# Antibody Fv design against a Chromobacterium carrier domain-containing protein

Target sequence: MTNEKTISTTPPQAGGAPQAKAANPRQWLHGRLRQLLAEDGELNPTENLMYYGLDSLRLMTLAAELNARGIPVRTEELSRSPTLADWEALLDARQADA

Starting Fv, numbered sequentially along each chain: VH: QVQLQQPGTDLVKPGASVKLSCKASGYTYKKMIIHWVKQRPGQGLEWIGNIYLGTGNTNQNEKFKNKATLTVDKSSSTAYMHLSSLTSEDSAVYYCAIPGFPPEYWGQGTTLTVSS VL: DIVMTQSQKFMSTSVGDRVSVTCKASQNVNGFLAWYQQKPGQSPKALIYSASYRYSGVPDRFTGSGSGTDFTLTISDVQSEDLTEYFCEQALSYPHTFGGGTKLEIK

A model of the two together, with the target as the first chain:
């Protein structure tokens, strides 16, 4: 029995650790932000995300999710310059160091 | 860029209601959130709640749930706070603001006096 | 609710001095801490966001520091226009809450 209903909805866990490195962190971040902000269009990469409804709790959620994906960030680093462009640069630097 | 315009004063009698306004002008963002803050002399600042100008969705401090009602008129980019059953404890300056992260904007505040 | 405590309501200082205003949160605010200045009859003016970053146009004599629950606004080389009131605010969670304020006055 090798069909979807017995094995394929729970694929083998790659690496297993909660610290597993994100495969495409920029793409994940874009999608996650659009979800959190209920935004279907393109995000302006240099505009303040707080004007799009991002609040402290959503920002903490993103930090926790990034850490769980193996990208160490602190909430303070995200809140310093809450723009997509600056966050992408931060993610790139932290993923390269891992 | 954004200006938040509030009337300067309002004088009301105890037991009445009042509707305070905050008109956003200049560049407006599609999901702008307006916060309301109360300041009584000697009591400091109290956060009342906030409202999305575009949707009318609100978050409100439980302390004010039976006192303040937040609404918007989307066509005029104006946020409103309705205060009911006024007492002397409601005498304060009421600010609307976009606080927290840059850029920050504050209205000049409405001084509400509840006087018999 | 997160309680923000500014333990000194009044502080005496002199022009040219260095003074530190403190703010303590009842729980970790994860860096969502702001400092405001308020002159009599005026709206609050933001000085510091995210505990340590100055708003544009704020003089560099204003420095925010601290983390977790303990925060400090330091004013170096105090000027006469700095002799007014300062509030901290946490913006981590609703309801947002403010410290009770600290008034700086001439010694």
């Amino acid at each position: 029995m090798t069909n979807e209903k017995t094995i394929s909805t729970t694929p083998p866990q790659a690496g297993g650790a909660p610290q597993a490195k994100a495969a495409n962190p920029r793409q994940w971040l874009h999608g996650r932000l659009r979800q959190l902000l209920a935004e279907d269009g393109e995000l302006n990469p240099t505009e303040n995300l707080m004007y799009y409804g991002l609040d402290s709790l959503r920002l903490m959620t993103l930090a926790a999710e990034l850490n769980a994906r193996g990208i160490p960030v602190r909430t303070e680093e995200l809140s310093r310059s809450p723009t997509l462009a600056d966050w992408e640069a931060l993610l790139d630097a932290r993923q390269a160091d891992a | 860029q954004v200006q938040l315009q509030q009337p300067g004063t309002d004088l009301v009698k105890p037991g009445a209601s009042v509707k305070l306004s905050c008109k956003a002008s200049g560049y407006t963002y599609k999901k702008m959130i307006i916060h309301w803050v109360k300041q009584r002399p000697g009591q400091g600042l109290e956060w009342i709640g906030n409202i999305y100008l575009g949707t009318g969705n609100t978050n409100q401090n439980e302390k004010f749930k039976n006192k303040a009602t937040l609404t918007v008129d989307k066509s005029s980019s104006t946020a409103y706070m309705h205060l009911s059953s006024l007492t002397s404890e409601d005498s304060a300056v009421y600010y609307c603001a976009i606080p927290g992260f840059p850029p920050e904007y504050w209205g000049q505040g409405t001084t509400l006096t509840v006087s018999s | 609710d997160i309680v923000m405590t500014q333990s000194q309501k009044f502080m005496s200082t002199s022009v040219g001095d260095r003074v530190s205003v403190t703010c303590k949160a009842s729980q970790n605010v994860n860096g969502f801490l702001a400092w405001y200045q308020q002159k009599p009859g005026q709206s609050p003016k933001a000085l510091i966001y995210s505990a340590s970053y100055r708003y544009s146009g704020v003089p560099d004599r204003f420095t925010g520091s601290g983390s977790g629950t303990d925060f400090t606004l330091t004013i170096s080389d105090v000027q006469s226009e700095d002799l007014t009131e300062y509030f901290c605010e946490q913006a981590l969670s609703y309801p947002h809450t403010f410290g009770g304020g600290t008034k700086l006055e001439i010694k």

The structures and outcomes described here are all computed, and none comes from an experiment.

## 1. VH Y52S + VL Y49D

In the starting design, the first parent, VH Y52 lies against target G53 and hydrogen-bonds to its backbone. Framework residue VL Y49 does the same with target R80. The pair of mutations is expected to hurt, and the parent stays. The variant cannot be placed reliably on the target, perhaps because such short side chains cannot cover the surface the rings did.

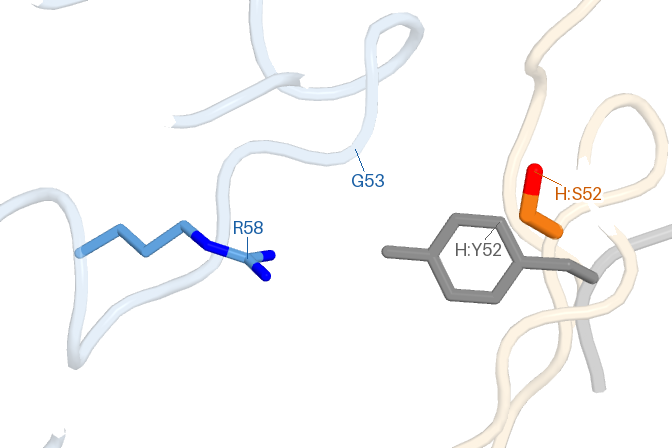
VH Y52S near target G53 and R58, with the old side chain in gray, the new one in orange and target residues in blue. Dashes in these pictures mark polar contacts in a single prediction; a bond that most other predictions lack is treated as absent in the text.

## 2. VH P103I + VL L92Y

VH P103, in CDR-H3, rests on target Y51 and hydrogen-bonds to it through its own backbone, while VL L92 touches target M60. The variant is predicted to be neutral and is not adopted. VH I103 only grazes target M50, and VL Y92 finds no consistent partner. VH F101 also leaves target M50, and VH P102 loses its bond to target N48. The contacts do not explain why these losses are tolerated.

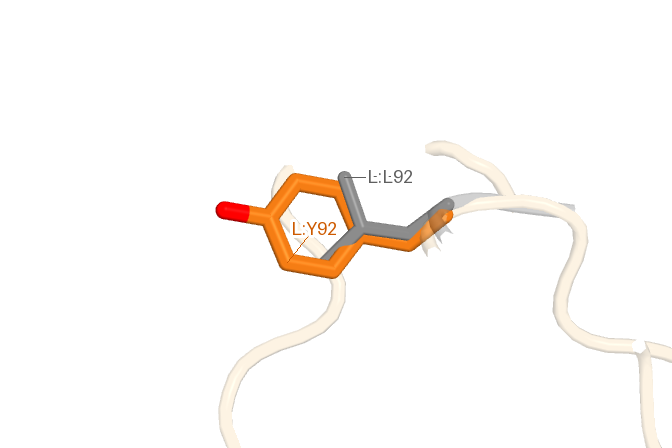
VL L92Y, with the old binder laid onto the new pose and no target residue close enough to draw.

## 3. VH Y105F + VL F32E

VH Y105 just brushes target Y51, whereas VL F32, in CDR-L1, sits against target S56, M60 and T75. The substitutions are predicted to diminish binding, so neither is kept. No dependable binding mode emerges. Putting a carboxylate against an uncharged patch is a likelier cause than removing a peripheral hydroxyl.

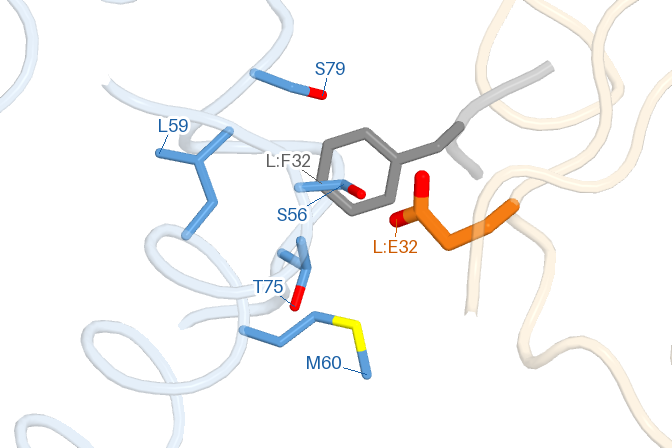
VL F32E with target S56, L59, M60, T75 and S79.

## 4. VL Y53F + VL H96Y

VL Y53, in CDR-L2, leans on target R80, and VL H96, in CDR-L3, has no lasting target contact. This combination is predicted to be beneficial and becomes the parent. VL F53 keeps the R80 contact, VL Y96 lightly touches target D55, and VH Y29 leaves target Y51. The hydroxyl at VL 53 appears dispensable, but these small shifts do not show which mutation supplies the gain.

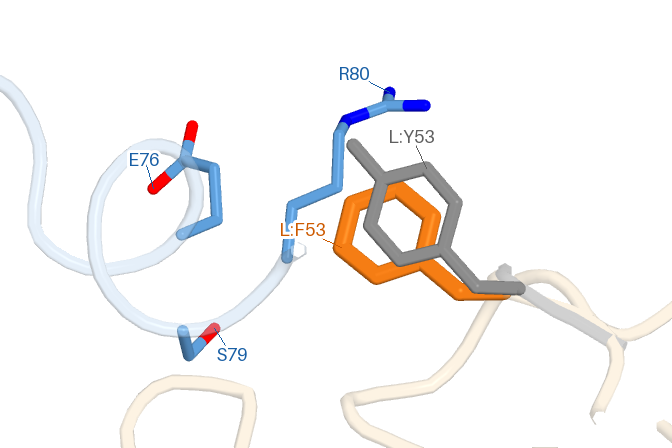
VL Y53F beside target E76, S79 and R80.

## 5. VL N30L + VL Y94R

VL N30 contacts target M60, and VL Y94 sits at the fringe of target D55. Replacing both is expected to hurt, and the parent is retained. Leucine beside methionine and arginine near aspartate look complementary, yet the variant has no well-defined pose, so its contacts offer no explanation.

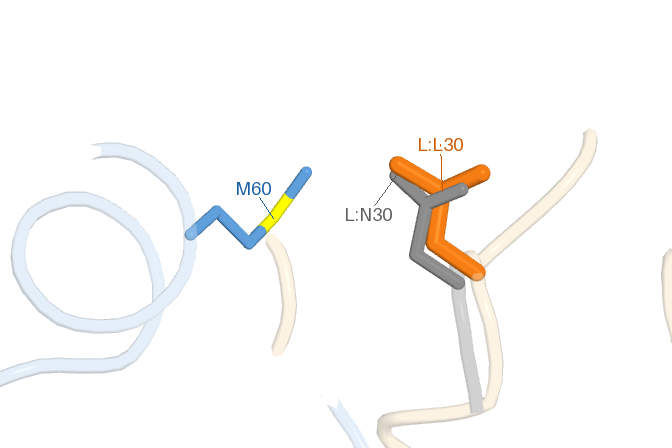
VL N30L near target M60, with the variant laid onto the earlier design's pose.

## 6. VH Y52R + VL S50Y

VH Y52, in CDR-H2, rests against target G53, and VL S50, in CDR-L2, hydrogen-bonds to target S79. The variant is predicted to boost binding greatly, and both mutations carry forward. VH R52 hydrogen-bonds to the backbone of target Y52, while VL Y50 spreads across target T75, E76 and S79. Covering this helical surface with a ring plausibly outweighs the lost serine bond, though the arginine may also contribute.

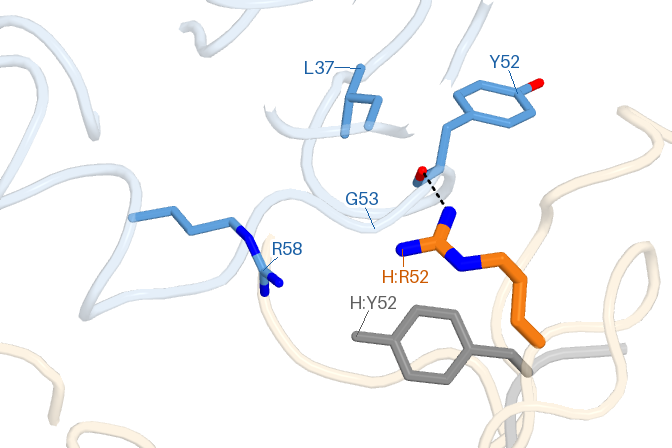
VH Y52R among target L37, Y52, G53 and R58.

## 7. VH K31P + VL Y50Q

In the new parent, VH K31 in CDR-H1 hydrogen-bonds to the backbone of target A38, and VL Y50 covers target T75, E76 and S79. The change is predicted to be strongly deleterious and is discarded. VH P31 touches target Y52 but loses the bond, and VH Y27 leaves target E47. VL Q50 reaches E76 and hydrogen-bonds to S79, but misses T75. Reduced coverage at VL 50 and a stiffer CDR-H1 could both be responsible.

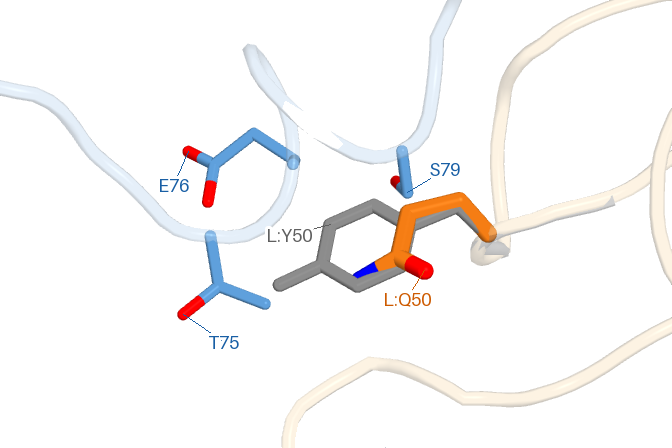
VL Y50Q with target T75, E76 and S79, the old binder laid onto the new pose.

## 8. VH Y29R + VH R52Y

VH Y29 hydrogen-bonds to target E39 and lies against target Y52, whose backbone VH R52 engages. Together the mutations are expected to make little difference, leaving the parent in place. VH R29 forms a salt bridge with target E47 and still touches target Y52, while the restored VH Y52 returns to target G53. Either the effects cancel or both are small, so VH R52 does not appear indispensable.

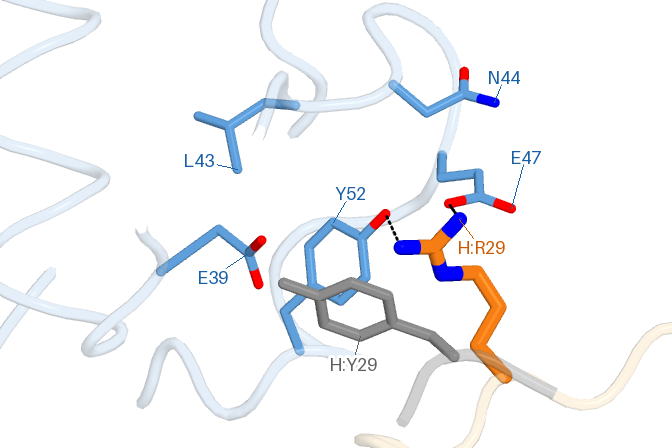
VH Y29R with target E39, L43, N44, E47 and Y52.

## 9. VH R52K + VL F53W

VH R52 bonds to the backbone of target Y52, and VL F53 lies along target E76 and R80. These conservative swaps are predicted to diminish binding and are dropped. VH K52 keeps the bond and adds a salt bridge to target E39, and VL W53 extends to target S79. However, VL Y49 stops resting on R80, VL Y50 loses target T75, and VH Y27 loses target E47. The bulkier indole may be crowding the neighboring tyrosines.

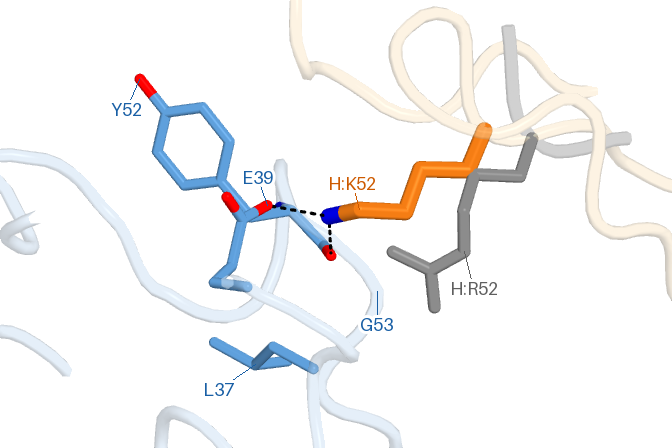
VH R52K near target L37, E39, Y52 and G53.

## 10. VH R52Y + VL F53Y

Both starting tyrosines return, replacing VH R52 at the backbone of target Y52 and VL F53 at target E76 and R80. This is expected to hurt considerably, so the parent stands. VH Y52 settles against target G53, VL Y53 adds hydrogen bonds to E76 and R80, and VH Y27 leaves target E47. Since VH R52Y is tolerated in variant 8, the added hydroxyl at VL 53 is a suspect, though VH R29 may have compensated there.

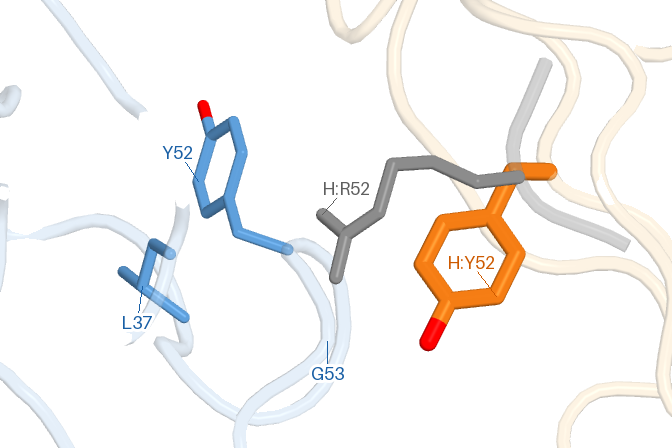
VH R52Y near target L37, Y52 and G53.

## 11. VL F32W + VL Y50N

VL F32 contacts target S56, M60 and T75, and VL Y50 shares T75 while covering target E76 and S79. The pair is predicted to diminish binding sharply and is not kept. VL W32 retains those contacts and adds target L59, but VL N50 holds only a hydrogen bond to S79. VH I33 and P103 also lose contacts with target Y51, though VH M32 gains a backbone bond there. A larger ring at VL 32 apparently cannot replace the one removed at VL 50.

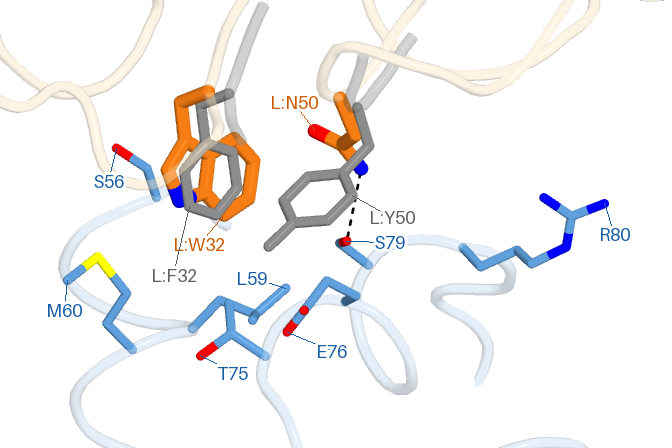
VL F32W + VL Y50N with target S56, L59, M60, T75, E76, S79 and R80.

## 12. VH K31N + VL F53L

VH K31 bonds to the backbone of target A38, and VL F53 spans target E76 and R80. The variant is predicted to be deleterious, and the parent is unchanged. VH N31 bonds to the backbones of target L37 and A38, while VL L53 keeps only R80. VH F101 gains target D55 and L59, but contacts with target E47 and Y51 are lost, and VH R52 comes near target R58. Both this like-charge pairing and leucine's smaller footprint may carry a cost.

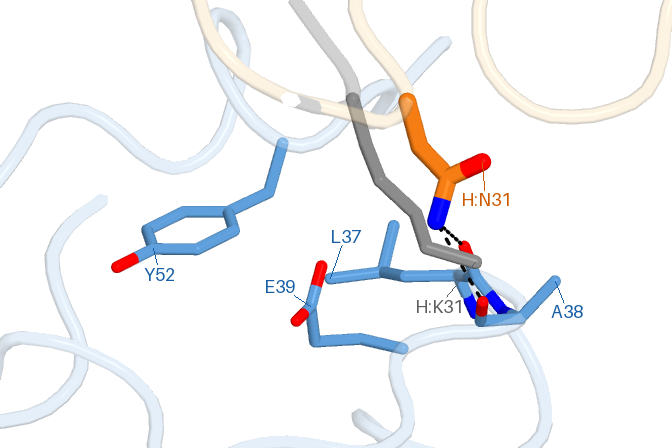
VH K31N with target L37, A38, E39 and Y52.

## 13. VH Y29R + VL Y50S

VH Y29 touches target E39 and Y52, and VL Y50 lies over target T75, E76 and S79. Mutating both is expected to hurt badly, and the variant is set aside. VH R29 forms a salt bridge with target E47 and hydrogen-bonds to target Y52, whereas VL S50 keeps just a bond to S79. VH Y29R also appears in the neutral variant 8, which points to the missing VL 50 ring as the main cause.

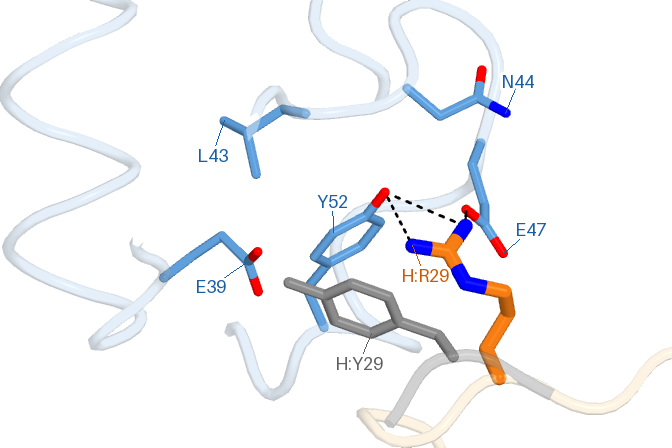
VH Y29R among target E39, L43, N44, E47 and Y52.

## 14. VL Y49R + VL F53L

VL Y49 rests on target R80 and bonds to its backbone, while VL F53 touches R80 and target E76. The prediction is for strongly diminished binding, so the parent remains. VL R49 bonds to the backbones of target S79 and R80 but no longer rests on R80, and VL L53 loses E76. VL F32 and L92 gain contacts, while VH loses some at target E47, N48 and Y51. Target R80 probably prefers flanking rings to another positive charge.

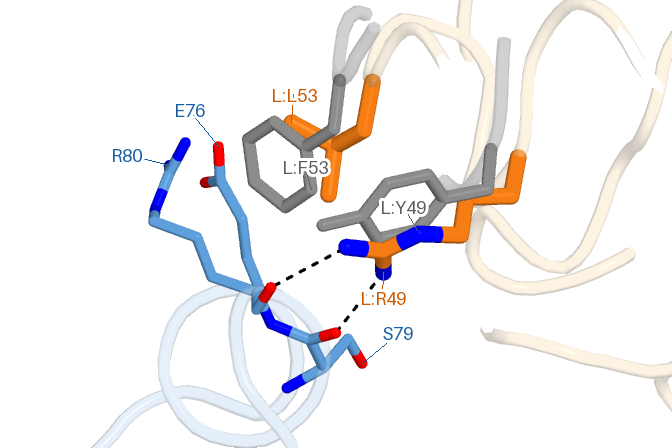
VL Y49R + VL F53L beside target E76, S79 and R80.

## 15. VH Y27R + VL Y50L

VH Y27, in CDR-H1, lies against target E47, and VL Y50 covers target T75, E76 and S79. These mutations are predicted to be highly deleterious and are rejected. VH R27 finds no stable partner despite the nearby glutamate. VL L50 reaches only S79, and VL Y49 stops resting on target R80. Hydrophobicity alone seems insufficient at VL 50, where the breadth of a ring may matter.

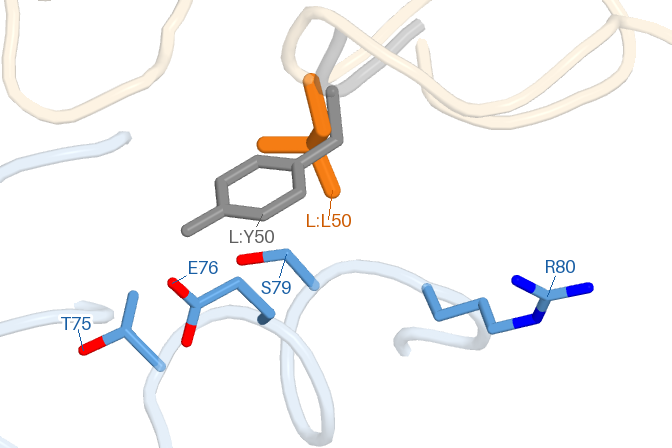
VL Y50L with target T75, E76, S79 and R80.

## 16. VL F53Y + VL Y96H

This pair undoes variant 4, replacing VL F53 at target E76 and R80 and VL Y96 at the edge of target D55. The reversal is expected to hurt, so the parent keeps both residues. VL Y53 adds a hydrogen bond to E76, VL H96 makes no lasting contact, and VH I33 loses its backbone bond to target Y51. As in variant 10, the hydroxyl's new bonding may not repay the cost of shedding water.

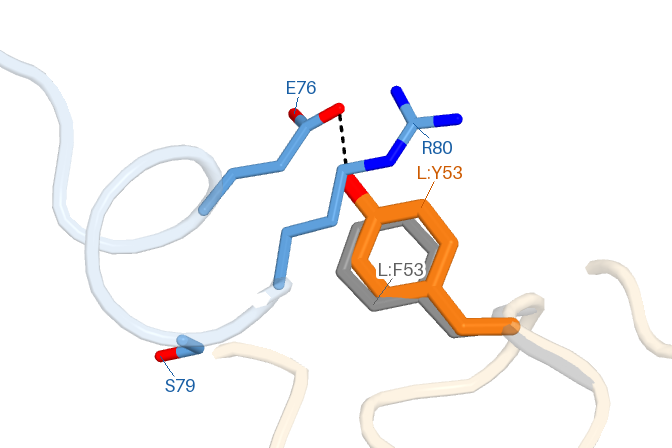
VL F53Y beside target E76, S79 and R80.

## 17. VL F32N + VL F53Y

VL F32 sits against target S56, M60 and T75, and VL F53 against target E76 and R80. The variant is predicted to diminish binding severely and is not carried forward. Its position on the target is uncertain. Other variants carrying VL F53Y still dock, so a polar replacement for VL F32 is the likelier disruption, echoing variant 3.

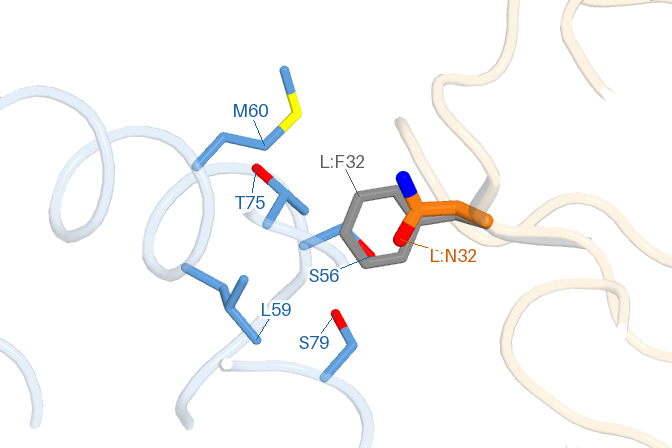
VL F32N with target S56, L59, M60, T75 and S79, the variant laid onto the earlier design's pose.

## 18. VL A91Q + VL Y94S

In CDR-L3, the backbone of VL A91 hydrogen-bonds to target S56, and VL Y94 skims target D55. The pair is expected to help and becomes the parent. VL Q91 preserves the backbone bond, VL S94 has no persistent target contact, and VH Y27 leaves target E47. These changes do not account for the gain, and neither mutation is tested alone.

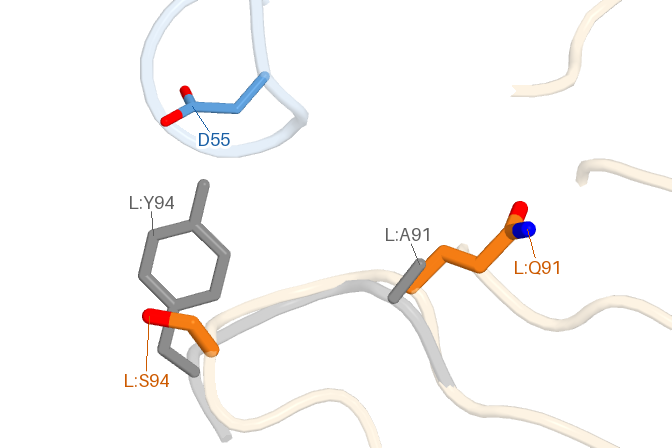
VL A91Q + VL Y94S near target D55.

## The best design and what the target favors

Variant 18 is the best overall, with a confidently modelled interface and a large predicted improvement over the start. It carries VH Y52R + VL S50Y + VL Y53F + VL A91Q + VL Y94S + VL H96Y.

Its sequence is: VH: QVQLQQPGTDLVKPGASVKLSCKASGYTYKKMIIHWVKQRPGQGLEWIGNIRLGTGNTNQNEKFKNKATLTVDKSSSTAYMHLSSLTSEDSAVYYCAIPGFPPEYWGQGTTLTVSS VL: DIVMTQSQKFMSTSVGDRVSVTCKASQNVNGFLAWYQQKPGQSPKALIYYASFRYSGVPDRFTGSGSGTDFTLTISDVQSEDLTEYFCEQQLSSPYTFGGGTKLEIK

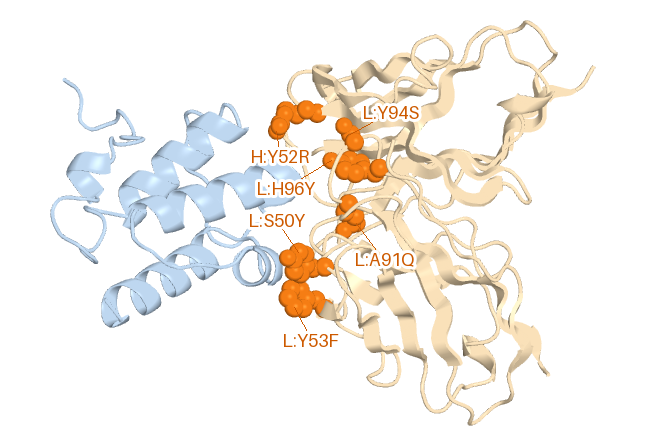
The whole final complex, with the target in pale blue, the binder in pale orange and side chains that differ from the start as orange spheres.

The predictions chiefly favor aromatic VL side chains over the target helix spanning T75 to R80. Tyrosine at VL 50 has the strongest support, since every variant replacing it fares much worse, although each carries a second mutation. VL Y49 and F53 flank target R80, and phenylalanine is favored at VL 53 over tyrosine, tryptophan or leucine. VL F32 covers target S56, M60 and T75. Nearby, VL Q91 bonds through its backbone to target S56, and VL L92 and S93 touch target L57.

On the VH side, F101 lies against target M50, S79 and P82, and the CDR-H3 backbone bonds to target N48 and Y51. VH Y29 engages target E47 and Y51, K31 pairs with target E39, and R52 bonds to the backbone of target Y52. This side appears more accommodating, given the neutral variants carrying VH P103I or VH Y29R + VH R52Y.

The predictions argue against charged or small polar residues at VL 32 and VL 49, and against giving up the ring at VL 50. An added hydrogen bond or salt bridge does not by itself signal a better design, especially when it comes at the expense of aromatic coverage.